How a nanobody's side chains meet one face of ribosomal protein L30e

The surface this binder covers belongs to 50S ribosomal protein L30e from Methanosarcinales, a protein of the large ribosomal subunit. It is a mixed patch: helix residues supply lysines, a glutamate and a few greasy side chains, and neighbouring loops add small residues and a proline. The binder is a nanobody, a single antibody domain that reaches its target mainly through three loops, CDR1, CDR2 and CDR3. Both chains are numbered sequentially from their first residue.

Target sequence: MFEIDSILRNVIKKGKVVIGAKQVIKNADGGLAKIVVVASTCPPELKNKINMDDLIEYDGNGVELGTACGKPFSIAALAVLEADENDITTLTGLSS

Starting nanobody: EVQLVESGGGLVQAGGSLRLSCVASGIDIGDDWLAWYRQPPGNERDWVATIGSSGTDYADSVKGRFTVSRDNAKNTLYLQMNSLEPEDTATYYCWDGDGDIWGQGTLVTVSS

Predicted starting complex, target first:
Amino acid sequence: MFEIDSILRNVIKKGKVVIGAKQVIKNADGGLAKIVVVASTCPPELKNKINMDDLIEYDGNGVELGTACGKPFSIAALAVLEADENDITTLTGLSS
Amino acid sequence: EVQLVESGGGLVQAGGSLRLSCVASGIDIGDDWLAWYRQPPGNERDWVATIGSSGTDYADSVKGRFTVSRDNAKNTLYLQMNSLEPEDTATYYCWDGDGDIWGQGTLVTVSS
């Protein structure tokens, strides 16, 4: 749980991440997203639109996911486009 | 402060029309993924319509009757509702999926 927050901060700082429904859907459809993370409060209509095998539901609402990423705003969904392979592997292992 | 504010709700007779507005402040809605939801009294919130950069989509129950649109100059999302039915009675909410922001809702009551 706290491990995912640490990984998210590292990916935000050193990798490439897009935030929000528009960019997540676009990059998932384009095959560019490595993994998608959604808040527990992400509406099902958005989750169902995201074309991704590796989708993780963060154990927290949008405000909590935003805080985990070091952002002052709520996040419904984000996509990791580039990150260290160890971080990707760890995040993928958390997908349920 | 970032917020979405719906307006335009009210009482209308079956067969009538209303246009709902959702005005954004503190953010630019641009070509964000925007949606309308509605919550009928005593029921769960239902999806109504979505507008994104590549187009629009509608719930089957409202296709041909409702039209979602946006006016970026006014930073506003609209829902034009025609041929209203009593089953359309609900509180209508707008959502910006890129900012993860919900409005507080506007009540629409359709009388028979």

On the target, the helix residues are A21, K22, Q23, I25, E45, L46, K49 and G62, and the loop residues are G20, P43, S74, I75 and A76. In the starting design's model, the binder's D31 in CDR1 forms a salt bridge with the target's K22, while W33 lies against A21 and I25. Two framework residues also take part: Y37 rests on P43 and hydrogen-bonds to E45, and W47 sits against E45. CDR3 does much of the rest. W95 covers P43, L46 and A76; G97 pairs backbone to backbone with A21; D98 reaches the backbone of A21 and K22; and D100 hydrogen-bonds to S74 beside I75 and A76. Everything here, structures and outcomes alike, is a prediction model's view of the interface, not a laboratory measurement. Each variant is built on the best design so far and compared with it.

The first variant carries D31→T, in CDR1. Computed for D31→T: much weaker binding to the target. In the best design so far, D31 holds the target's K22 through a salt bridge; with T31 the model finds no placement it trusts. Threonine is polar but uncharged, so losing the charge pairing with lysine is a likely reason. The mutation is dropped.

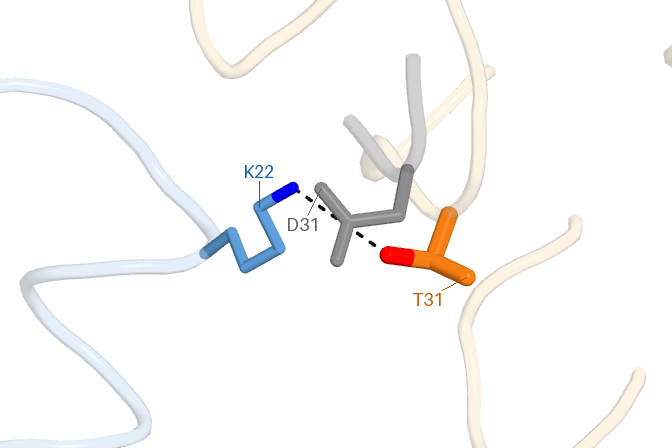
D31→T in close-up, with the old side chain in gray, the new one in orange and the target's K22 in blue. Here and below, any dashes link polar atoms that lie close in one sampled model; the description keeps to bonds found in a majority of the models.

The next variant combines W33→Y in CDR1 with D57→T in CDR2. What the W33→Y + D57→T variant is predicted to do to binding, relative to the best design so far, is reduce it sharply. W33 had been lying against the target's A21 and I25, whereas D57 had no steady partner. Neither new residue is placed with confidence, so the contacts do not explain the drop, and the pair cannot be split into separate effects. The starting design remains the one to beat.

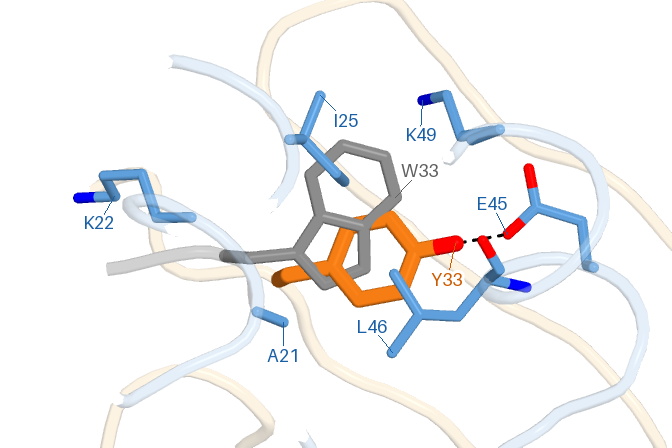
W33→Y in close-up, with the target's A21, K22, I25, E45, L46 and K49.

Now G97→R, in CDR3. After G97→R, the binder is predicted to hold on to the target far more loosely than the best design so far does. G97 uses its backbone to hydrogen-bond with the backbone of the target's A21, and no reliable pose survives the change. Glycine has no side chain, so the long arginine probably needs room that this close contact does not offer. G97 stays.

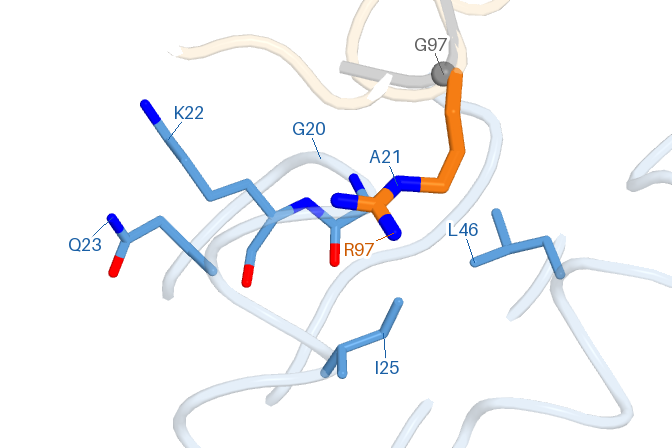
G97→R laid onto the earlier design's pose, with the target's G20, A21, K22, Q23, I25 and L46.

Further along CDR3, the next mutation is D100→F. Computed for D100→F: much weaker binding to the target. D100 hydrogen-bonds to the target's S74 and also touches I75 and A76. Phenylalanine could in principle suit the greasy neighbours, but its side chain cannot hydrogen-bond to the serine, which may be why the modelled interface loses its definition. The aspartate is kept.

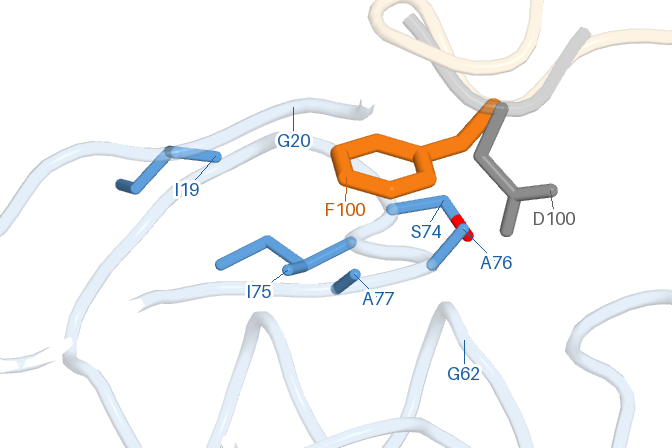
D100→F laid onto the earlier design's pose, with the target's I19, G20, G62, S74, I75, A76 and A77.

Two adjacent CDR3 residues change together in G97→R + D98→S. What the G97→R + D98→S variant is predicted to do to binding, relative to the best design so far, is reduce it sharply. Besides the G97 backbone pairing, this removes D98, whose side chain hydrogen-bonds to the backbone of the target's A21 and K22 while resting against G20, A21 and K22. Neither replacement settles into a dependable position. G97→R alone already has a large predicted cost, so this variant says little about serine at position 98. Neither mutation is carried forward.

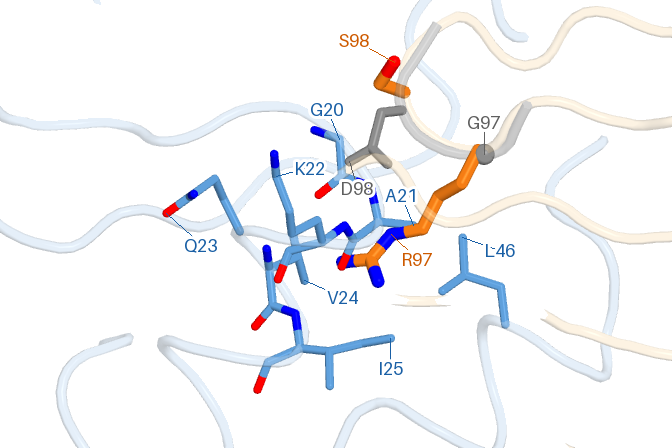
G97→R and D98→S laid onto the earlier design's pose, with the target's G20, A21, K22, Q23, V24, I25 and L46.

Back in CDR1, the next variant is D32→Y + W33→V. After D32→Y + W33→V, the binder is predicted to hold on to the target far more loosely than the best design so far does. D32 only grazes the target's K22, while W33 covers A21 and I25. Valine is greasy but much smaller than tryptophan, so it may leave part of that surface uncovered; the new tyrosine beside it could matter too. With no trusted pose, the two cannot be separated, and both are set aside.

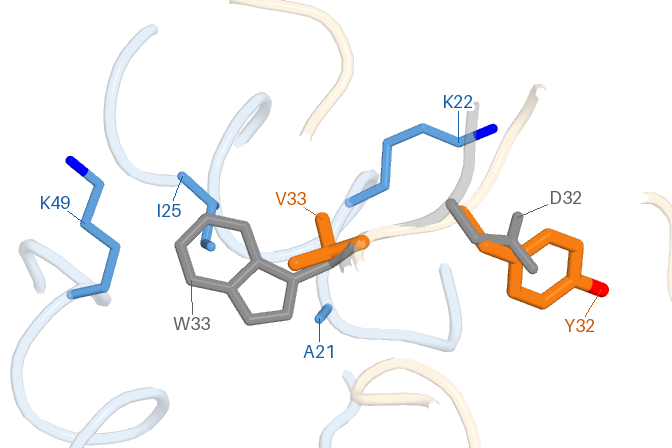
D32→Y and W33→V laid onto the earlier design's pose, with the target's A21, K22, I25 and K49.

Position 97 returns with G97→F. Computed for G97→F: much weaker binding to the target. As with arginine, the backbone pairing with the target's A21 is no longer confidently modelled. Arginine is charged and phenylalanine is greasy, yet both are large, which points to bulk as the shared problem. Glycine holds its place.

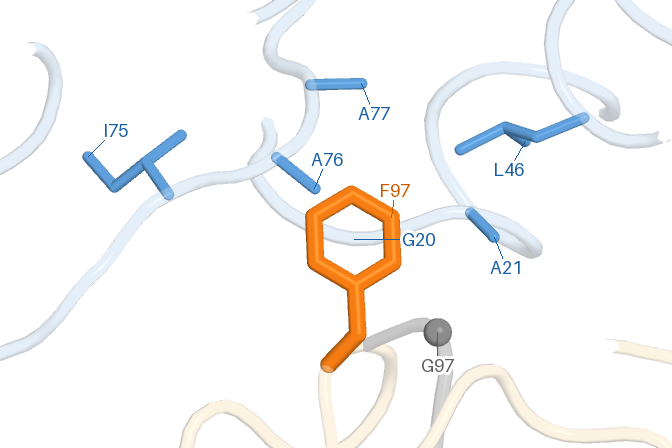
G97→F in close-up, with the target's G20, A21, L46, I75, A76 and A77.

Next door, D98→W is tried by itself. What the D98→W variant is predicted to do to binding, relative to the best design so far, is reduce it sharply. The aspartate's hydrogen bonds to the backbone of the target's A21 and K22 have no confident replacement. Tryptophan is bulky and carries no negative charge to set near K22, a plausible reason for the loss. D98 is retained.

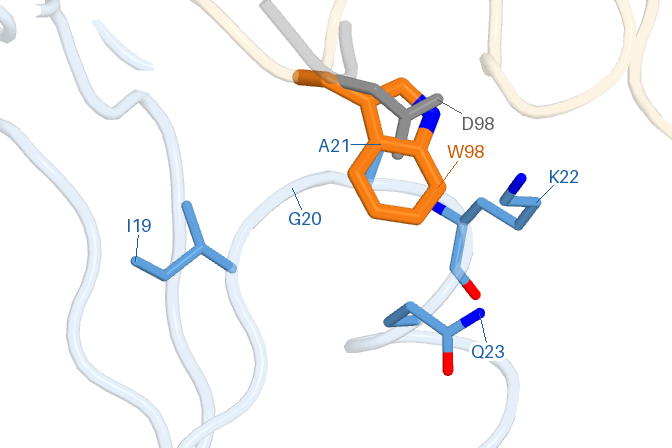
D98→W laid onto the earlier design's pose, with the target's I19, G20, A21, K22 and Q23.

A subtler pair follows: D31→E in CDR1 and D98→N in CDR3. After D31→E + D98→N, the binder is predicted to hold on to the target far more loosely than the best design so far does. Glutamate keeps the negative charge that D31 offers the target's K22, but is longer; asparagine is close to aspartate in size, but neutral. The missing charge at 98 may contribute, although neither residue has a trustworthy position and the variant cannot assign blame. The best design so far is unchanged.

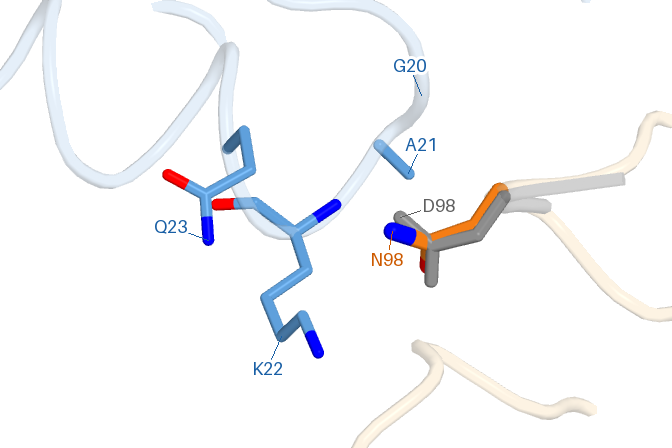
D98→N laid onto the earlier design's pose, with the target's G20, A21, K22 and Q23.

The next variant pairs W33→Y in CDR1 with G99→A in CDR3. Computed for W33→Y + G99→A: tighter binding to the target. Y33 keeps the old contacts with the target's A21 and I25, extends to L46 and K49, and hydrogen-bonds to E45. In the same model D57 gains a salt bridge with K49, while A99, like G99 before it, only brushes S74. An aromatic ring with a polar hydroxyl plausibly suits this mix of greasy and charged neighbours, though the credit belongs to the pair. Both mutations are carried forward, and this becomes the best design so far.

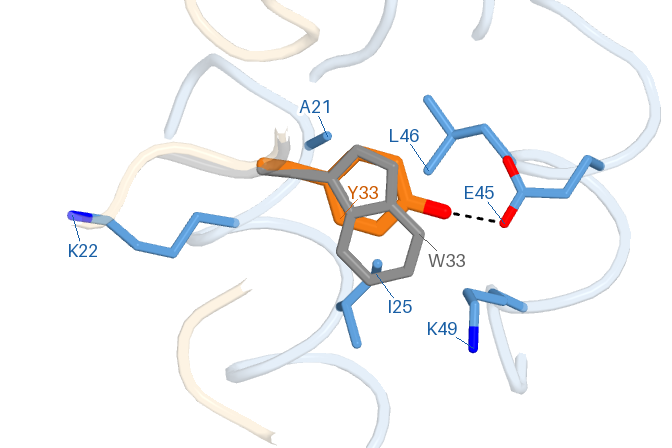
W33→Y in close-up, with the target's A21, K22, I25, E45, L46 and K49.

From this new base comes D32→P + Y33→F, both in CDR1. What the D32→P + Y33→F variant is predicted to do to binding, relative to the best design so far, is reduce it sharply. Phenylalanine keeps the ring of Y33 but lacks the hydroxyl, so it cannot make the hydrogen bond to the target's E45. Proline also stiffens the loop, and could disturb it independently. No confident pose remains to choose between these explanations, and both residues revert.

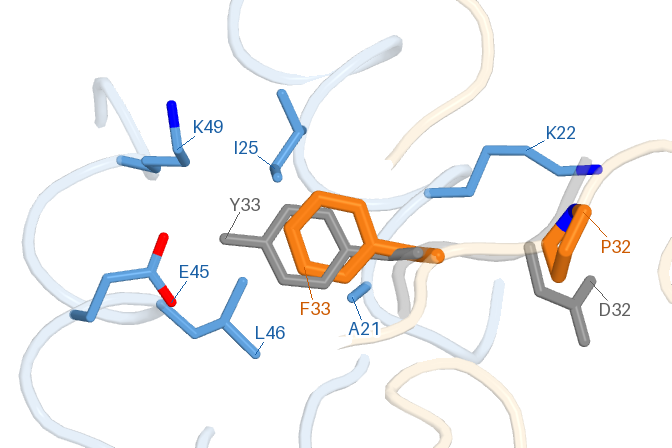
D32→P and Y33→F laid onto the earlier design's pose, with the target's A21, K22, I25, E45, L46 and K49.

Phenylalanine appears again in Y33→F + A99→N, this time with a CDR3 partner. After Y33→F + A99→N, the binder is predicted to hold on to the target far more loosely than the best design so far does. The hydroxyl is again missing near the target's E45, and the small A99, which lightly meets S74, becomes a larger polar residue. Either change could hurt; the model offers no reliable contacts to decide. Y33 and A99 remain.

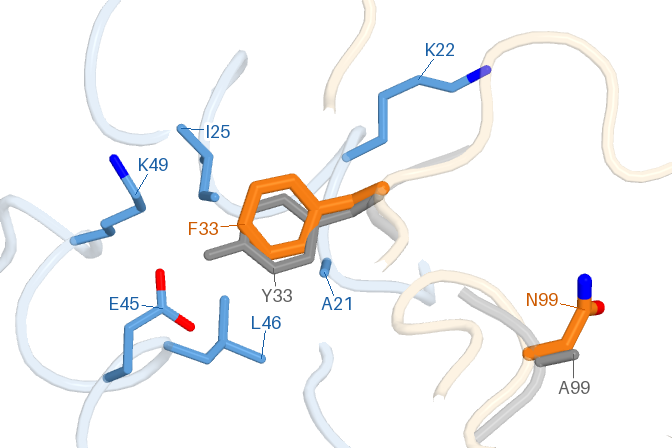
Y33→F and A99→N laid onto the earlier design's pose, with the target's A21, K22, I25, E45, L46 and K49.

The following variant is D57→N + G97→R, spanning CDR2 and CDR3. Computed for D57→N + G97→R: much weaker binding to the target. D57 now has a salt bridge with the target's K49, which neutral asparagine cannot form. But G97→R has already been costly alone, so the charge loss at 57 cannot be judged separately. Neither mutation is kept.

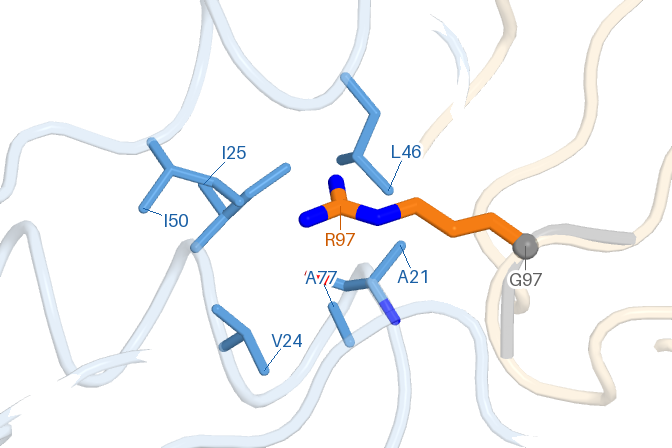
G97→R laid onto the earlier design's pose, with the target's A21, V24, I25, L46, I50 and A77.

CDR3 changes at two neighbouring positions in D98→Y + A99→T. What the D98→Y + A99→T variant is predicted to do to binding, relative to the best design so far, is reduce it sharply. D98 had been bonded to the backbone of the target's A21 and K22, and tyrosine brings a large ring without the negative charge. That fits the earlier loss with tryptophan, though A99→T may add to it. The aspartate and alanine both stay.

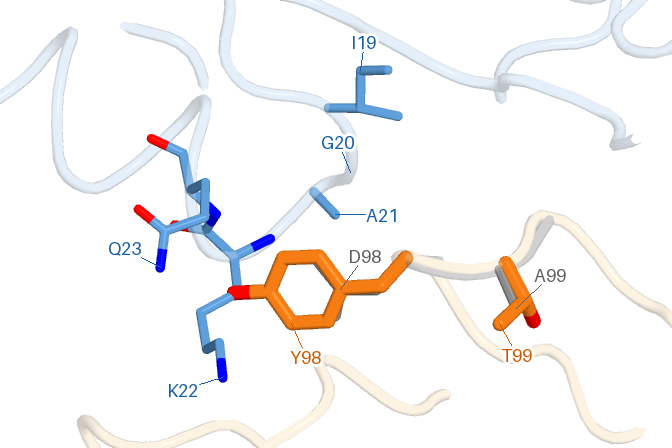
D98→Y and A99→T laid onto the earlier design's pose, with the target's I19, G20, A21, K22 and Q23.

In CDR2, G52→L is made alone. After G52→L, the binder is predicted to hold on to the target more tightly than the best design so far does. G52 had no steady contact, and L52 makes only a light one with the target's I25. Two greasy side chains meeting is favourable chemistry, but so slight a touch does not fully explain the gain. The mutation is carried forward into a new best design so far.

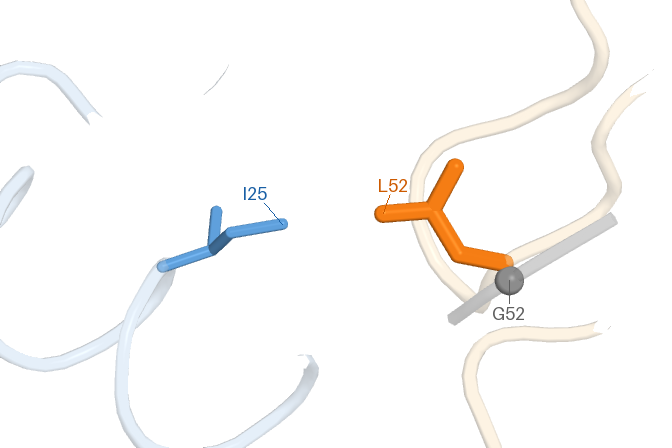
G52→L in close-up, with the target's I25.

Next comes D32→Y + G97→D. Computed for D32→Y + G97→D: much weaker binding to the target. Aspartate is smaller than the arginine and phenylalanine seen earlier at position 97, but it still adds a side chain where glycine has none, beside the backbone pairing with the target's A21. D32→Y may contribute as well, and no dependable pose separates them. Both original residues are retained.

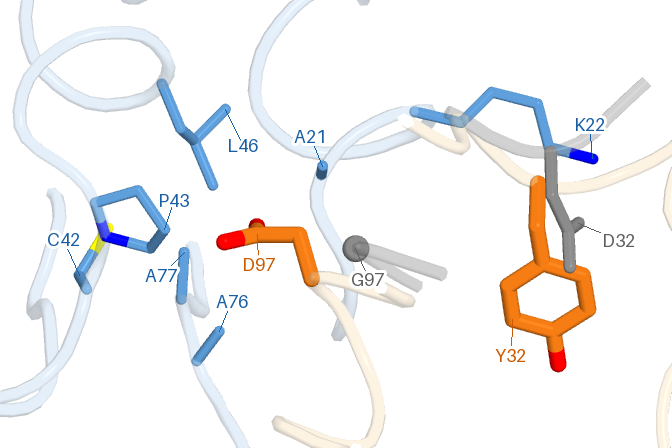
D32→Y and G97→D laid onto the earlier design's pose, with the target's A21, K22, C42, P43, L46, A76 and A77.

Another variant joins Y33→F in CDR1 to T50→I in CDR2. What the Y33→F + T50→I variant is predicted to do to binding, relative to the best design so far, is reduce it sharply. Here the contacts can be followed: F33 still covers the target's A21, I25 and L46 but leaves K49, and I50 shifts from K49 to E45, a poor match for a greasy side chain. L52 gains contact with K49. These modest rearrangements do not account for so large a drop, and neither mutation is kept.

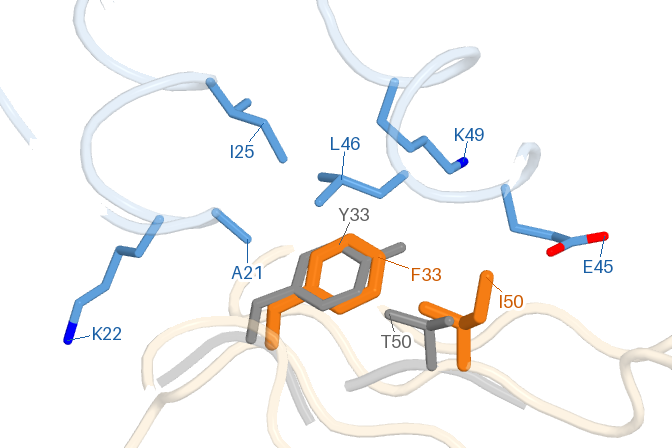
Y33→F and T50→I in close-up, with the target's A21, K22, I25, E45, L46 and K49.

The overall best is therefore the starting nanobody with W33→Y, G99→A and G52→L. It is predicted to bind far better than the start, with moderate confidence in its modelled interface.

Final nanobody: EVQLVESGGGLVQAGGSLRLSCVASGIDIGDDYLAWYRQPPGNERDWVATILSSGTDYADSVKGRFTVSRDNAKNTLYLQMNSLEPEDTATYYCWDGDADIWGQGTLVTVSS

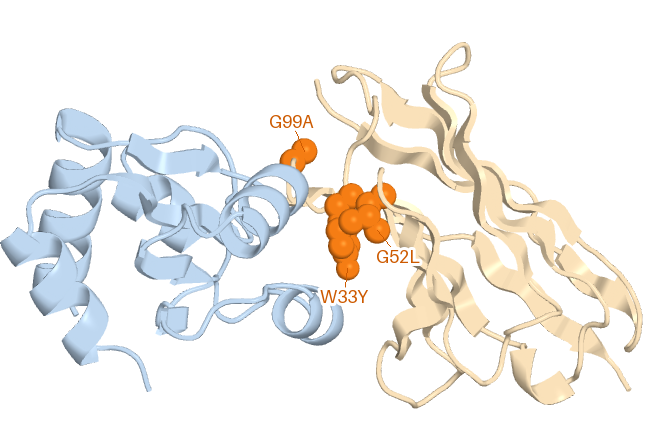
The whole final complex, with the target in pale blue, the binder in pale orange and the side chains that differ from the start as orange spheres.

What this target appears to want is a binder that matches its charges and fits closely around its small residues. The predictions favor aspartate at binder position 31, facing the target's K22; threonine does badly there, while glutamate was tried only alongside another change. They also favor aspartate at 98, which combines negative charge with hydrogen bonds to the backbone of A21 and K22. Tryptophan fails there alone, and serine, asparagine and tyrosine fail in combinations. At 100, aspartate suits S74 better than phenylalanine does.

Position 97 is best left as glycine: arginine and phenylalanine each fail alone, and aspartate fails with a partner. At 33, tyrosine looks best in the right company, covering A21, I25, L46 and K49. It did poorly beside D57→T but well beside G99→A, and phenylalanine did poorly in all three of its pairings. Keeping D57 is sensible, since it can pair with K49, though no variant tests it alone. Leucine at 52 helps by itself, for reasons the contacts only partly show, and a small alanine at 99 is tolerated in the best design.

W95, against P43, L46 and A76, and the framework residues Y37 and W47, near P43 and E45, were never varied, so their importance is inferred from contacts only. Above all, the predictions advise against giving up negative charge near the lysines, or adding bulk where CDR3 runs close to A21.